# Tuning a nanobody against a C-type lysozyme inhibitor domain

The target is a C-type lysozyme inhibitor domain-containing protein from Comamonadaceae.

Target sequence: MKALAAAALALACTAGAVTTAHAALRQVQLVCDAVYMPARTSWNRVVDIGYDDKRVRSVSIDGVPVYTFAIAQTVIMTALDNERIQIDTASQTWTSDFRGQATGQGRCERATP

Starting nanobody, numbered sequentially: QVQLQESGGGLVQTGGSLRLSCKASGRLSDFAKVAWSRQAPGKQREFVASILWKDGSTYYSGSVKGRFTVSRDNAKETVYLQMNDLKPEDSAVYYCAARSKYQSRGDPPGLAYWGRGTQVTVSS

Structure prediction before any mutation:
Amino acid sequence: MKALAAAALALACTAGAVTTAHAALRQVQLVCDAVYMPARTSWNRVVDIGYDDKRVRSVSIDGVPVYTFAIAQTVIMTALDNERIQIDTASQTWTSDFRGQATGQGRCERATP
Amino acid sequence: QVQLQESGGGLVQTGGSLRLSCKASGRLSDFAKVAWSRQAPGKQREFVASILWKDGSTYYSGSVKGRFTVSRDNAKETVYLQMNDLKPEDSAVYYCAARSKYQSRGDPPGLAYWGRGTQVTVSS
Repeated sequence: MKALAAAALALACTAGAVTTAHAALRQVQLVCDAVYMPARTSWNRVVDIGYDDKRVRSVSIDGVPVYTFAIAQTVIMTALDNERIQIDTASQTWTSDFRGQATGQGRCERATP
Repeated sequence: QVQLQESGGGLVQTGGSLRLSCKASGRLSDFAKVAWSRQAPGKQREFVASILWKDGSTYYSGSVKGRFTVSRDNAKETVYLQMNDLKPEDSAVYYCAARSKYQSRGDPPGLAYWGRGTQVTVSS
């Protein structure tokens, strides 16, 4: 079952109220504990996702807005600082590739400010 | 080169509190993020909490949310982790780590400055 059906992310586009057009921007924050291979070093990655009933409107990685991102079903695909990043909001996983030199993999969980 | 040093660990009973400190040899404003992690024997290191320097935003793992608070004191070049309502499963070596604002272009994302750790032991 995909996490879009599981509630937390508005990528499922479920509307709460009929007046949710432009004013119902919501946020979800994920902290992903990524382990980078081959060195086996870890680093947390913070993902902020702004969304409404129709789509994802904004993505930030570690507090840095990423202006170019694509969405494939539950997967956010973007890049920052020579790192290509995929966040699967259904499985709550992070995968990334830094310049072909390091690959990051980890699980994410919802965080609160 | 930046050095980080944790302090404030110790032995505490279930339900007790501790405050950990992480001092930096450089200016904390030069970092994009400071994070706390912990590692229990035989387990992988796991994320605990972090603070972003840009706006002071804080983030917590689900296991510590509502009990731990990360904060900073720029005048002392120190980040704190206030740990309340401690449980035996919180027992671990606690590490602070920081990543420089300009470190990312030449270094893989997993490369950060790490402290040596401080032991926290919560008895039942």

All structures and outcomes here are computed predictions, with nothing measured in a laboratory.

## 1. G106F and L111A

With G106F and L111A, the binder is predicted to bind more avidly than the starting nanobody, and it becomes the working design. In CDR3, F106 grazes target F98 where glycine grazed target R99, while A111 gives up a faint contact with target T41. Binder S50 gains a hydrogen bond to target N44, but binder Y59 loses one to target D48. These exchanges do not clearly explain the gain.

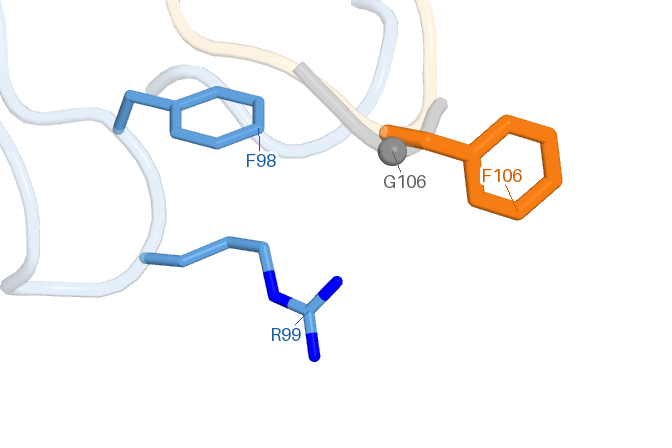
G106F beside target F98 and R99, with the old side chain gray, the new one orange and target residues blue. Only one of the repeated predictions is pictured each time, with dashes for its possible hydrogen bonds; the text follows the consensus of the predictions, so the two can differ.

## 2. A35G, Y59K and F106Y

With A35G, Y59K and F106Y, the modelled interaction is reinforced, and all three are kept. In CDR2, Y59 lay against target Q29, V31 and V46; lysine retains the V46 contact and hydrogen-bonds to Q29, which may suit this partly polar patch. Binder G35 only brushes target W43, where alanine packed, and binder Y106 makes only light contacts. No single substitution can take the credit.

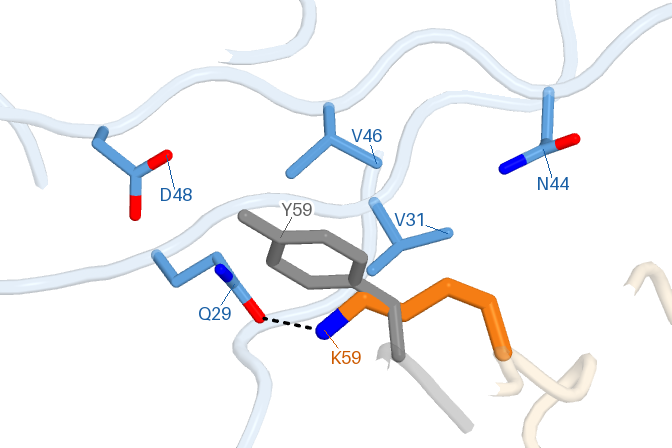
Y59K with target Q29, V31, V46 and D48.

## 3. K59H, Y102G and S104N

For K59H, Y102G and S104N, predicted binding suffers greatly, so the working design stands. Binder H59 keeps the bond to target Q29 and adds packing against V31. In CDR3, N104 brushes target D81, and position 102 has no steady contact either way. The pose shifts, and binder S37 loses its hydrogen bond to target S42. Glycine may loosen the loop, but the local contacts do not explain the drop.

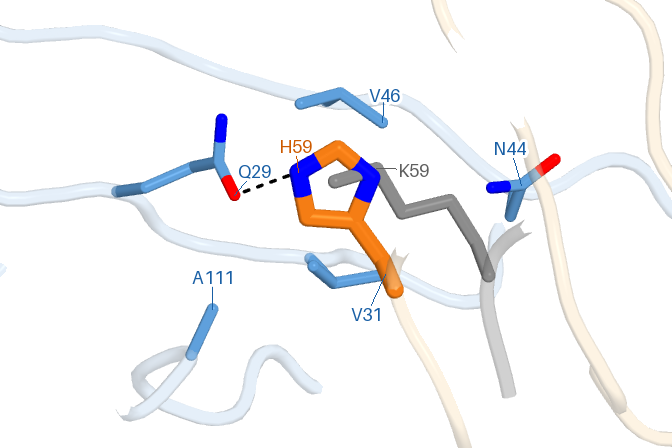
K59H with target Q29, V31, N44 and V46.

## 4. K101P, Y102G and S104N

This mutant carries K101P, Y102G and S104N. Its predicted hold is far looser, and it is dropped. None of the three original CDR3 residues steadily contacts the target, yet the mutant cannot be placed reliably. A rigid proline beside a flexible glycine could reshape the loop.

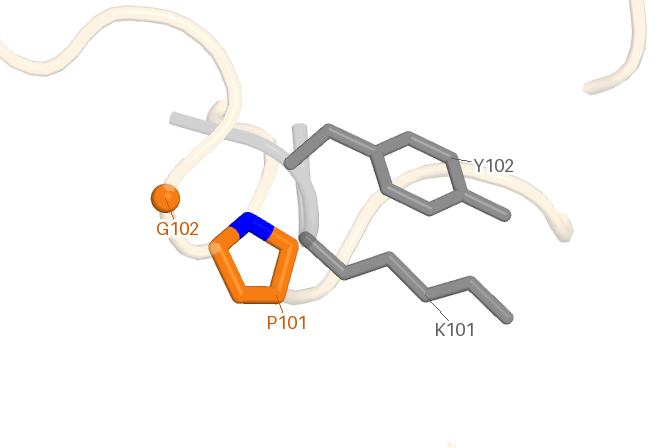
Y102G and K101P laid onto the earlier pose, with no target residue near enough to draw.

## 5. A97F and P108Y

Under A97F and P108Y, the interface is expected to become much weaker, so neither is kept. In the working design, CDR3 residue A97 lightly touches target W43, and binder P108 rests against target F98. The mutant has no dependable pose; perhaps these sites lack room for large rings.

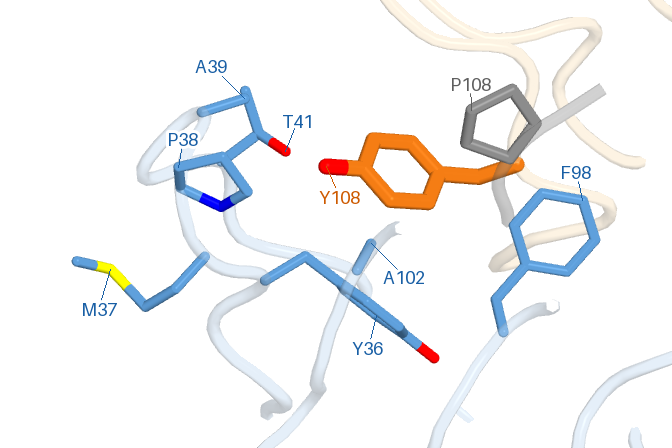
P108Y among target Y36, P38, T41 and F98.

## 6. K59H, K101P and Q103D

After K59H, K101P and Q103D, predicted binding is sharply reduced, leaving the working design unchanged. Of the replaced residues, only K59 has steady contacts, with target Q29 and V46. The new pose is too uncertain to interpret, though K101P, shared with mutant 4, may distort CDR3.

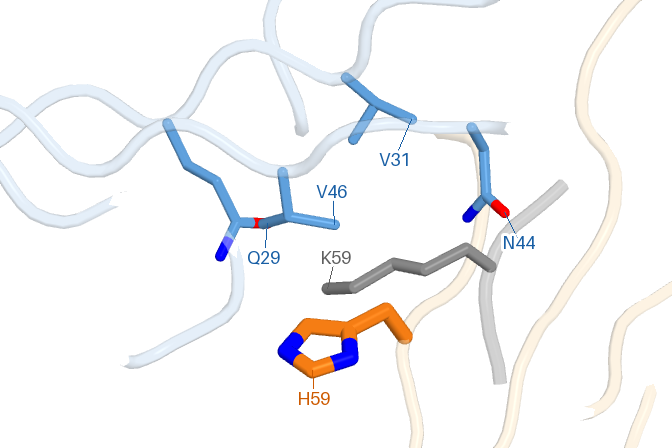
K59H near target Q29, V31, N44 and V46.

## 7. Y102G, Q103D and S104N

The binder with Y102G, Q103D and S104N is predicted to bind far less avidly than the working design and is set aside. Again, changing CDR3 residues without steady contacts leaves no reliable pose. Y102G and S104N also occur together in mutants 3 and 4, so these results cannot separate them.

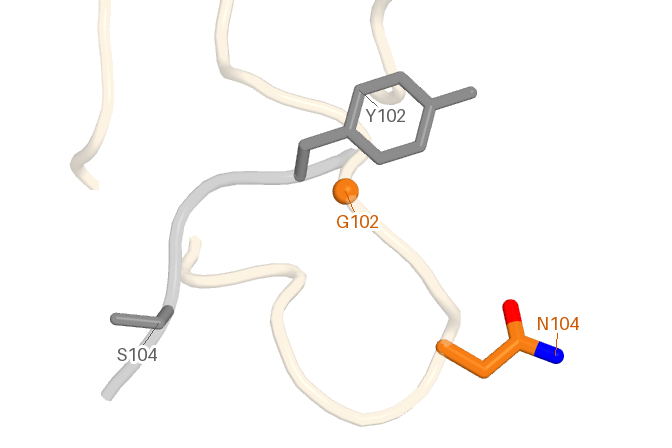
S104N and Y102G laid onto the earlier pose, with no target residue close enough to show.

## 8. K59H, S104N and Y106G

With K59H, S104N and Y106G, the computed interaction is reinforced, giving a new working design. Histidine preserves the hydrogen bond to target Q29 and lays its ring against both V31 and V46. Binder N104 gains a backbone hydrogen bond to target D81, while position 106 keeps only light contacts. As the pose shifts, binder K33 leaves target W43 and forms a salt bridge with target D62.

This mutant shares K59H and S104N with mutant 3. That points to Y102G as the earlier problem, although Y106G might instead be compensating.

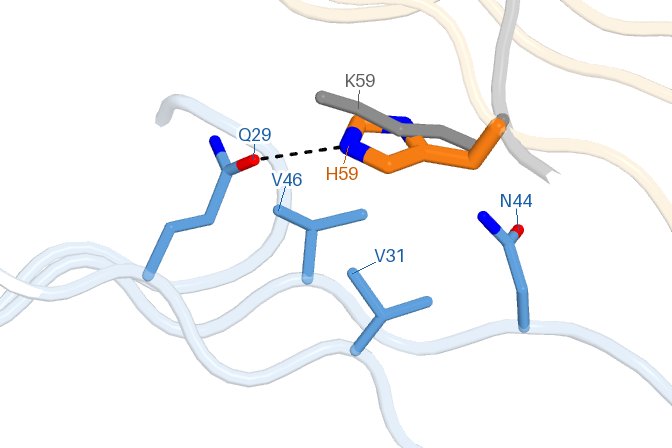
K59H alongside target Q29, V31, N44 and V46.

## 9. W53I, D55G and Q103D

For W53I, D55G and Q103D, predicted binding improves, and all three carry forward. D55G removes a CDR2 negative charge near target D48, plausibly easing repulsion, although binder K54 loses its salt bridge to that residue. Position 53 has no steady contact before or after. Binder D103 gives up glutamine's packing against target L80, while binder N104, P108 and P109 gain packing against target D81, F98 and W43, respectively. The individual contributions remain unresolved.

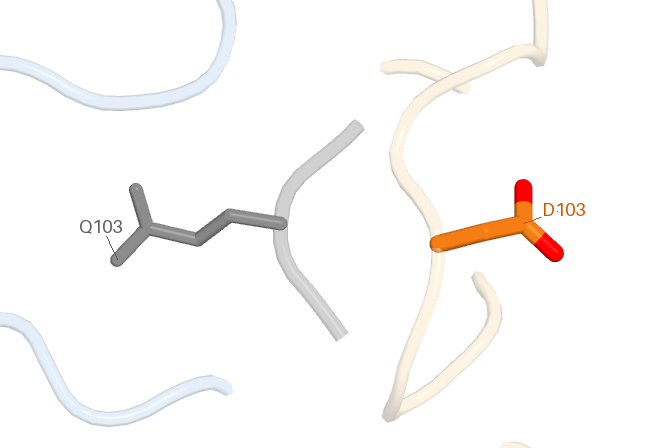
Q103D with the old binder laid onto the new pose and no target residue near enough to draw.

## 10. K33A, H59Y and N104D

The substitutions are K33A, H59Y and N104D. The predicted hold is far looser, and the working design stays. No trustworthy pose emerges, but alanine cannot reproduce the lysine's hydrogen bonds to target N44 or its salt bridge to target D62. Binder D104 could also repel target D81. Tyrosine at 59 packed against the target in the starting design, making it a less obvious suspect.

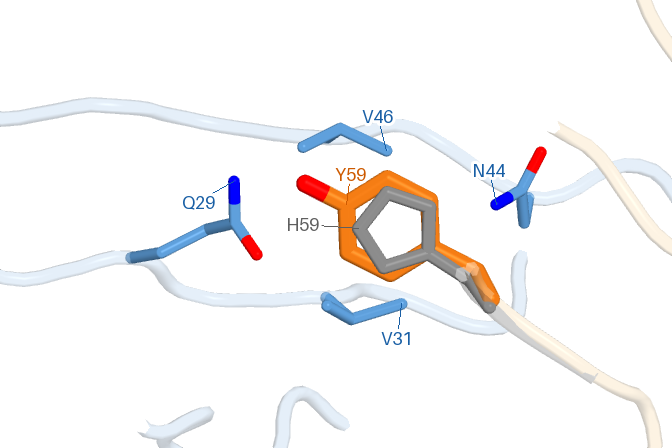
H59Y laid onto the earlier pose, with target Q29, V31, N44 and V46.

## 11. L52I, S57Y and A111I

Under L52I, S57Y and A111I, the modelled interface becomes much weaker, and none is retained. In CDR2, I52 keeps leucine's contact with target D62 but loses V46, and Y57 lacks serine's hydrogen bond to target Q29. Binder position 111 trades packing against target D81 for a glancing contact with target A39. The pose shifts, suggesting that branching and size matter at these sites.

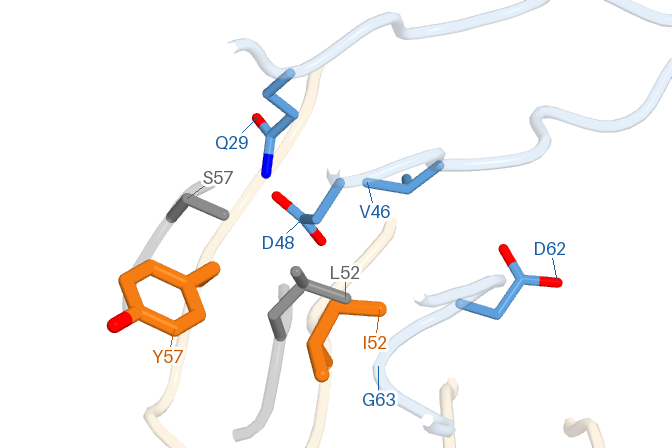
L52I and S57Y with target Q29, V46, D48 and D62.

## 12. H59W, A97Y and P109L

After H59W, A97Y and P109L, predicted binding falls steeply, and the mutant is discarded. All three enlarge residues that already pack: H59 against target V31 and V46, A97 against target W43, and P109 against target Y36 and W43. Without a reliable pose, crowding is only an inference, though mutant 5 also put a ring at 97.

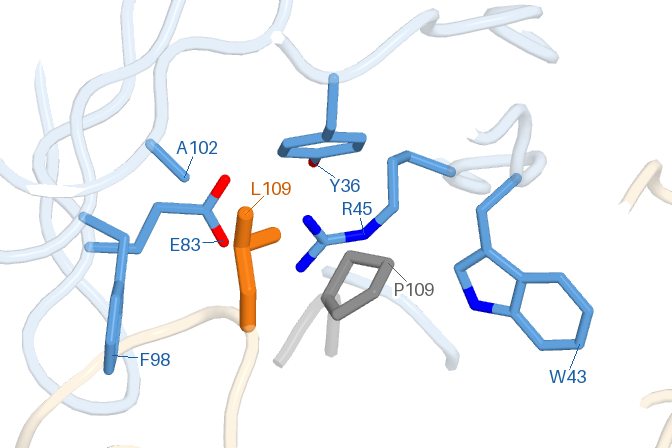
P109L laid onto the earlier pose, among target Y36, W43, E83 and F98.

## 13. S50L, S57T and A111K

The binder with S50L, S57T and A111K is expected to bind far less avidly, so the working design remains. Leucine lacks the hydroxyl of S50, which hydrogen-bonds to target N44, whereas threonine could in principle keep the bond to target Q29. Lysine might complement target D81 yet be too long for alanine's place. The pose is too uncertain to test these ideas.

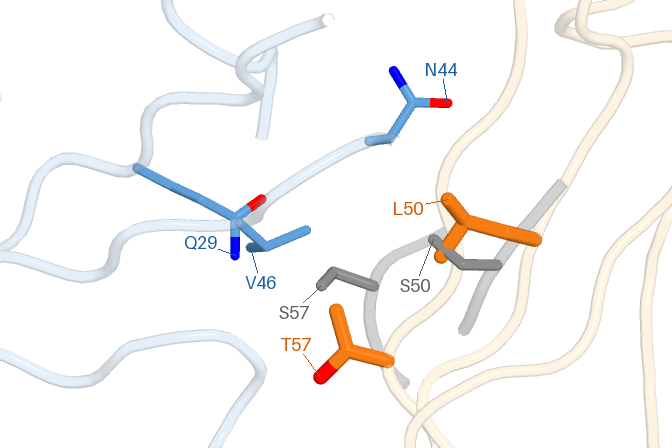
S50L and S57T with target Q29, N44 and V46.

## 14. S100L and Y102G

With S100L and Y102G, the predicted interaction is badly undermined, and both are dropped. Binder position 100 grazes target V64 either way, and G102 now brushes target D81. Binder D103 comes near the like-charged D81, and binder R45 loses its backbone hydrogen bond with target S42. Every mutant carrying Y102G has fared poorly, suggesting that the tyrosine supports the loop's shape, though it has not been changed alone.

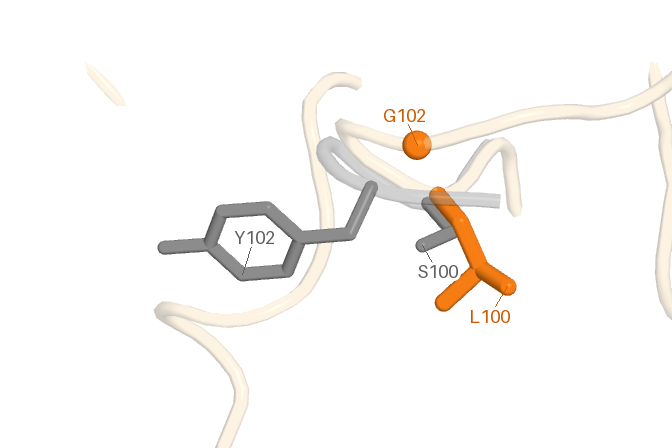
S100L and Y102G, with no target residue close enough to draw.

## 15. S50E and P108E

For S50E and P108E, computed binding suffers heavily, and neither is adopted. Binder E50 still hydrogen-bonds to target N44 and adds packing there, while position 108 moves from target F98 to W43. However, binder K33 loses a hydrogen bond to N44, and binder R45 and F47 lose their backbone pairing with target S42. The new contacts appear to come at the expense of more valuable ones.

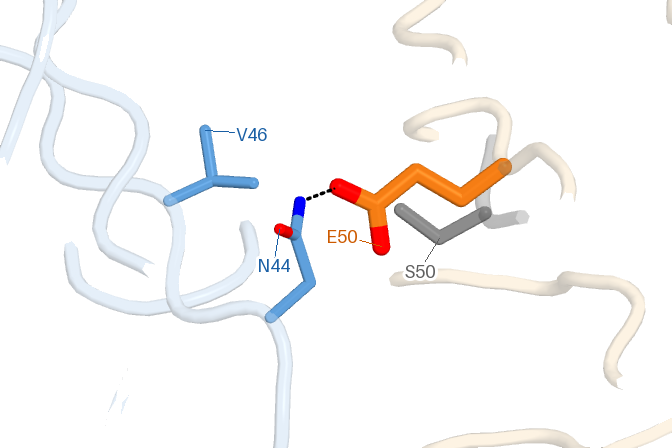
S50E beside target N44 and V46.

## 16. A32Y, G110E and A111H

Under A32Y, G110E and A111H, the interface is predicted to become much weaker, and the working design is retained. Binder position 32 moves from target G63 to V64. Binder E110 packs against target A39 and T41, replacing glycine's faint contacts, while H111 loses alanine's contact with target D81. The pose shifts and the backbone pairing with target S42 breaks, perhaps because larger side chains displace the binder.

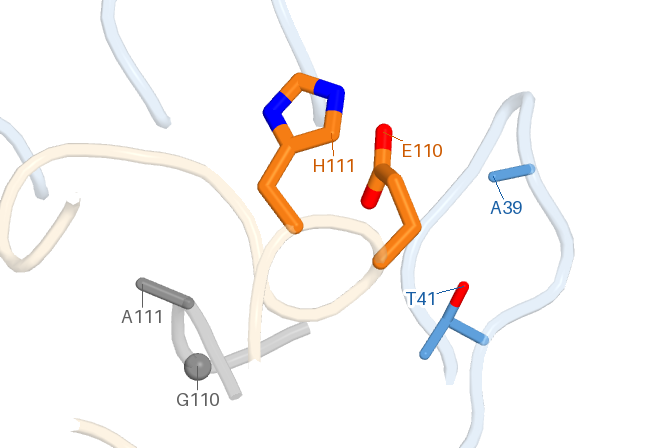
G110E and A111H near target A39 and T41, with the old binder laid onto the new pose.

## The resulting design

Mutant 9 is the best overall, with a confidently modelled interface and far better predicted binding than the start. It carries A35G, W53I, D55G, Y59H, Q103D, S104N and L111A; position 106 has returned to glycine.

Final sequence: QVQLQESGGGLVQTGGSLRLSCKASGRLSDFAKVGWSRQAPGKQREFVASILIKGGSTHYSGSVKGRFTVSRDNAKETVYLQMNDLKPEDSAVYYCAARSKYDNRGDPPGAAYWGRGTQVTVSS

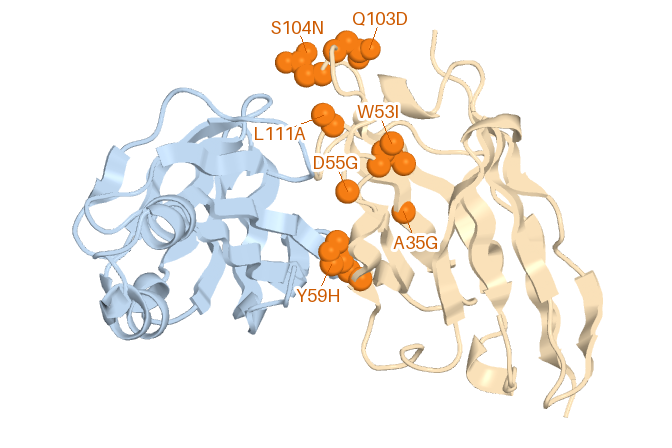
The final complex, with the target pale blue, the binder pale orange and side chains that differ from the start as orange spheres.

## What this target wants

The predictions favor a binder anchored along target S42, W43 and N44. Framework R45 and F47 pair with the S42 backbone, and binder F47, A97, P109 and W114 supply nonpolar surfaces around W43. A small hydroxyl at binder 50 and a lysine at 33 bond to N44, with the lysine also pairing with target D62.

Nearby, the favored CDR2 has leucine at 52 against target V46, serine at 57 bonding to target Q29, and histidine at 59 combining packing with hydrogen bonding. In CDR3, the models favor proline at 108 against target F98, and arginine at 99, neutral asparagine at 104 and small alanine at 111 around target D81.

The predictions argue against bulky replacements at binder 32, 97 and 108–111, acidic groups close to target D48 or D81, and proline at binder 101 or glycine at 102. Because the substitutions came in groups, each preference is an inference.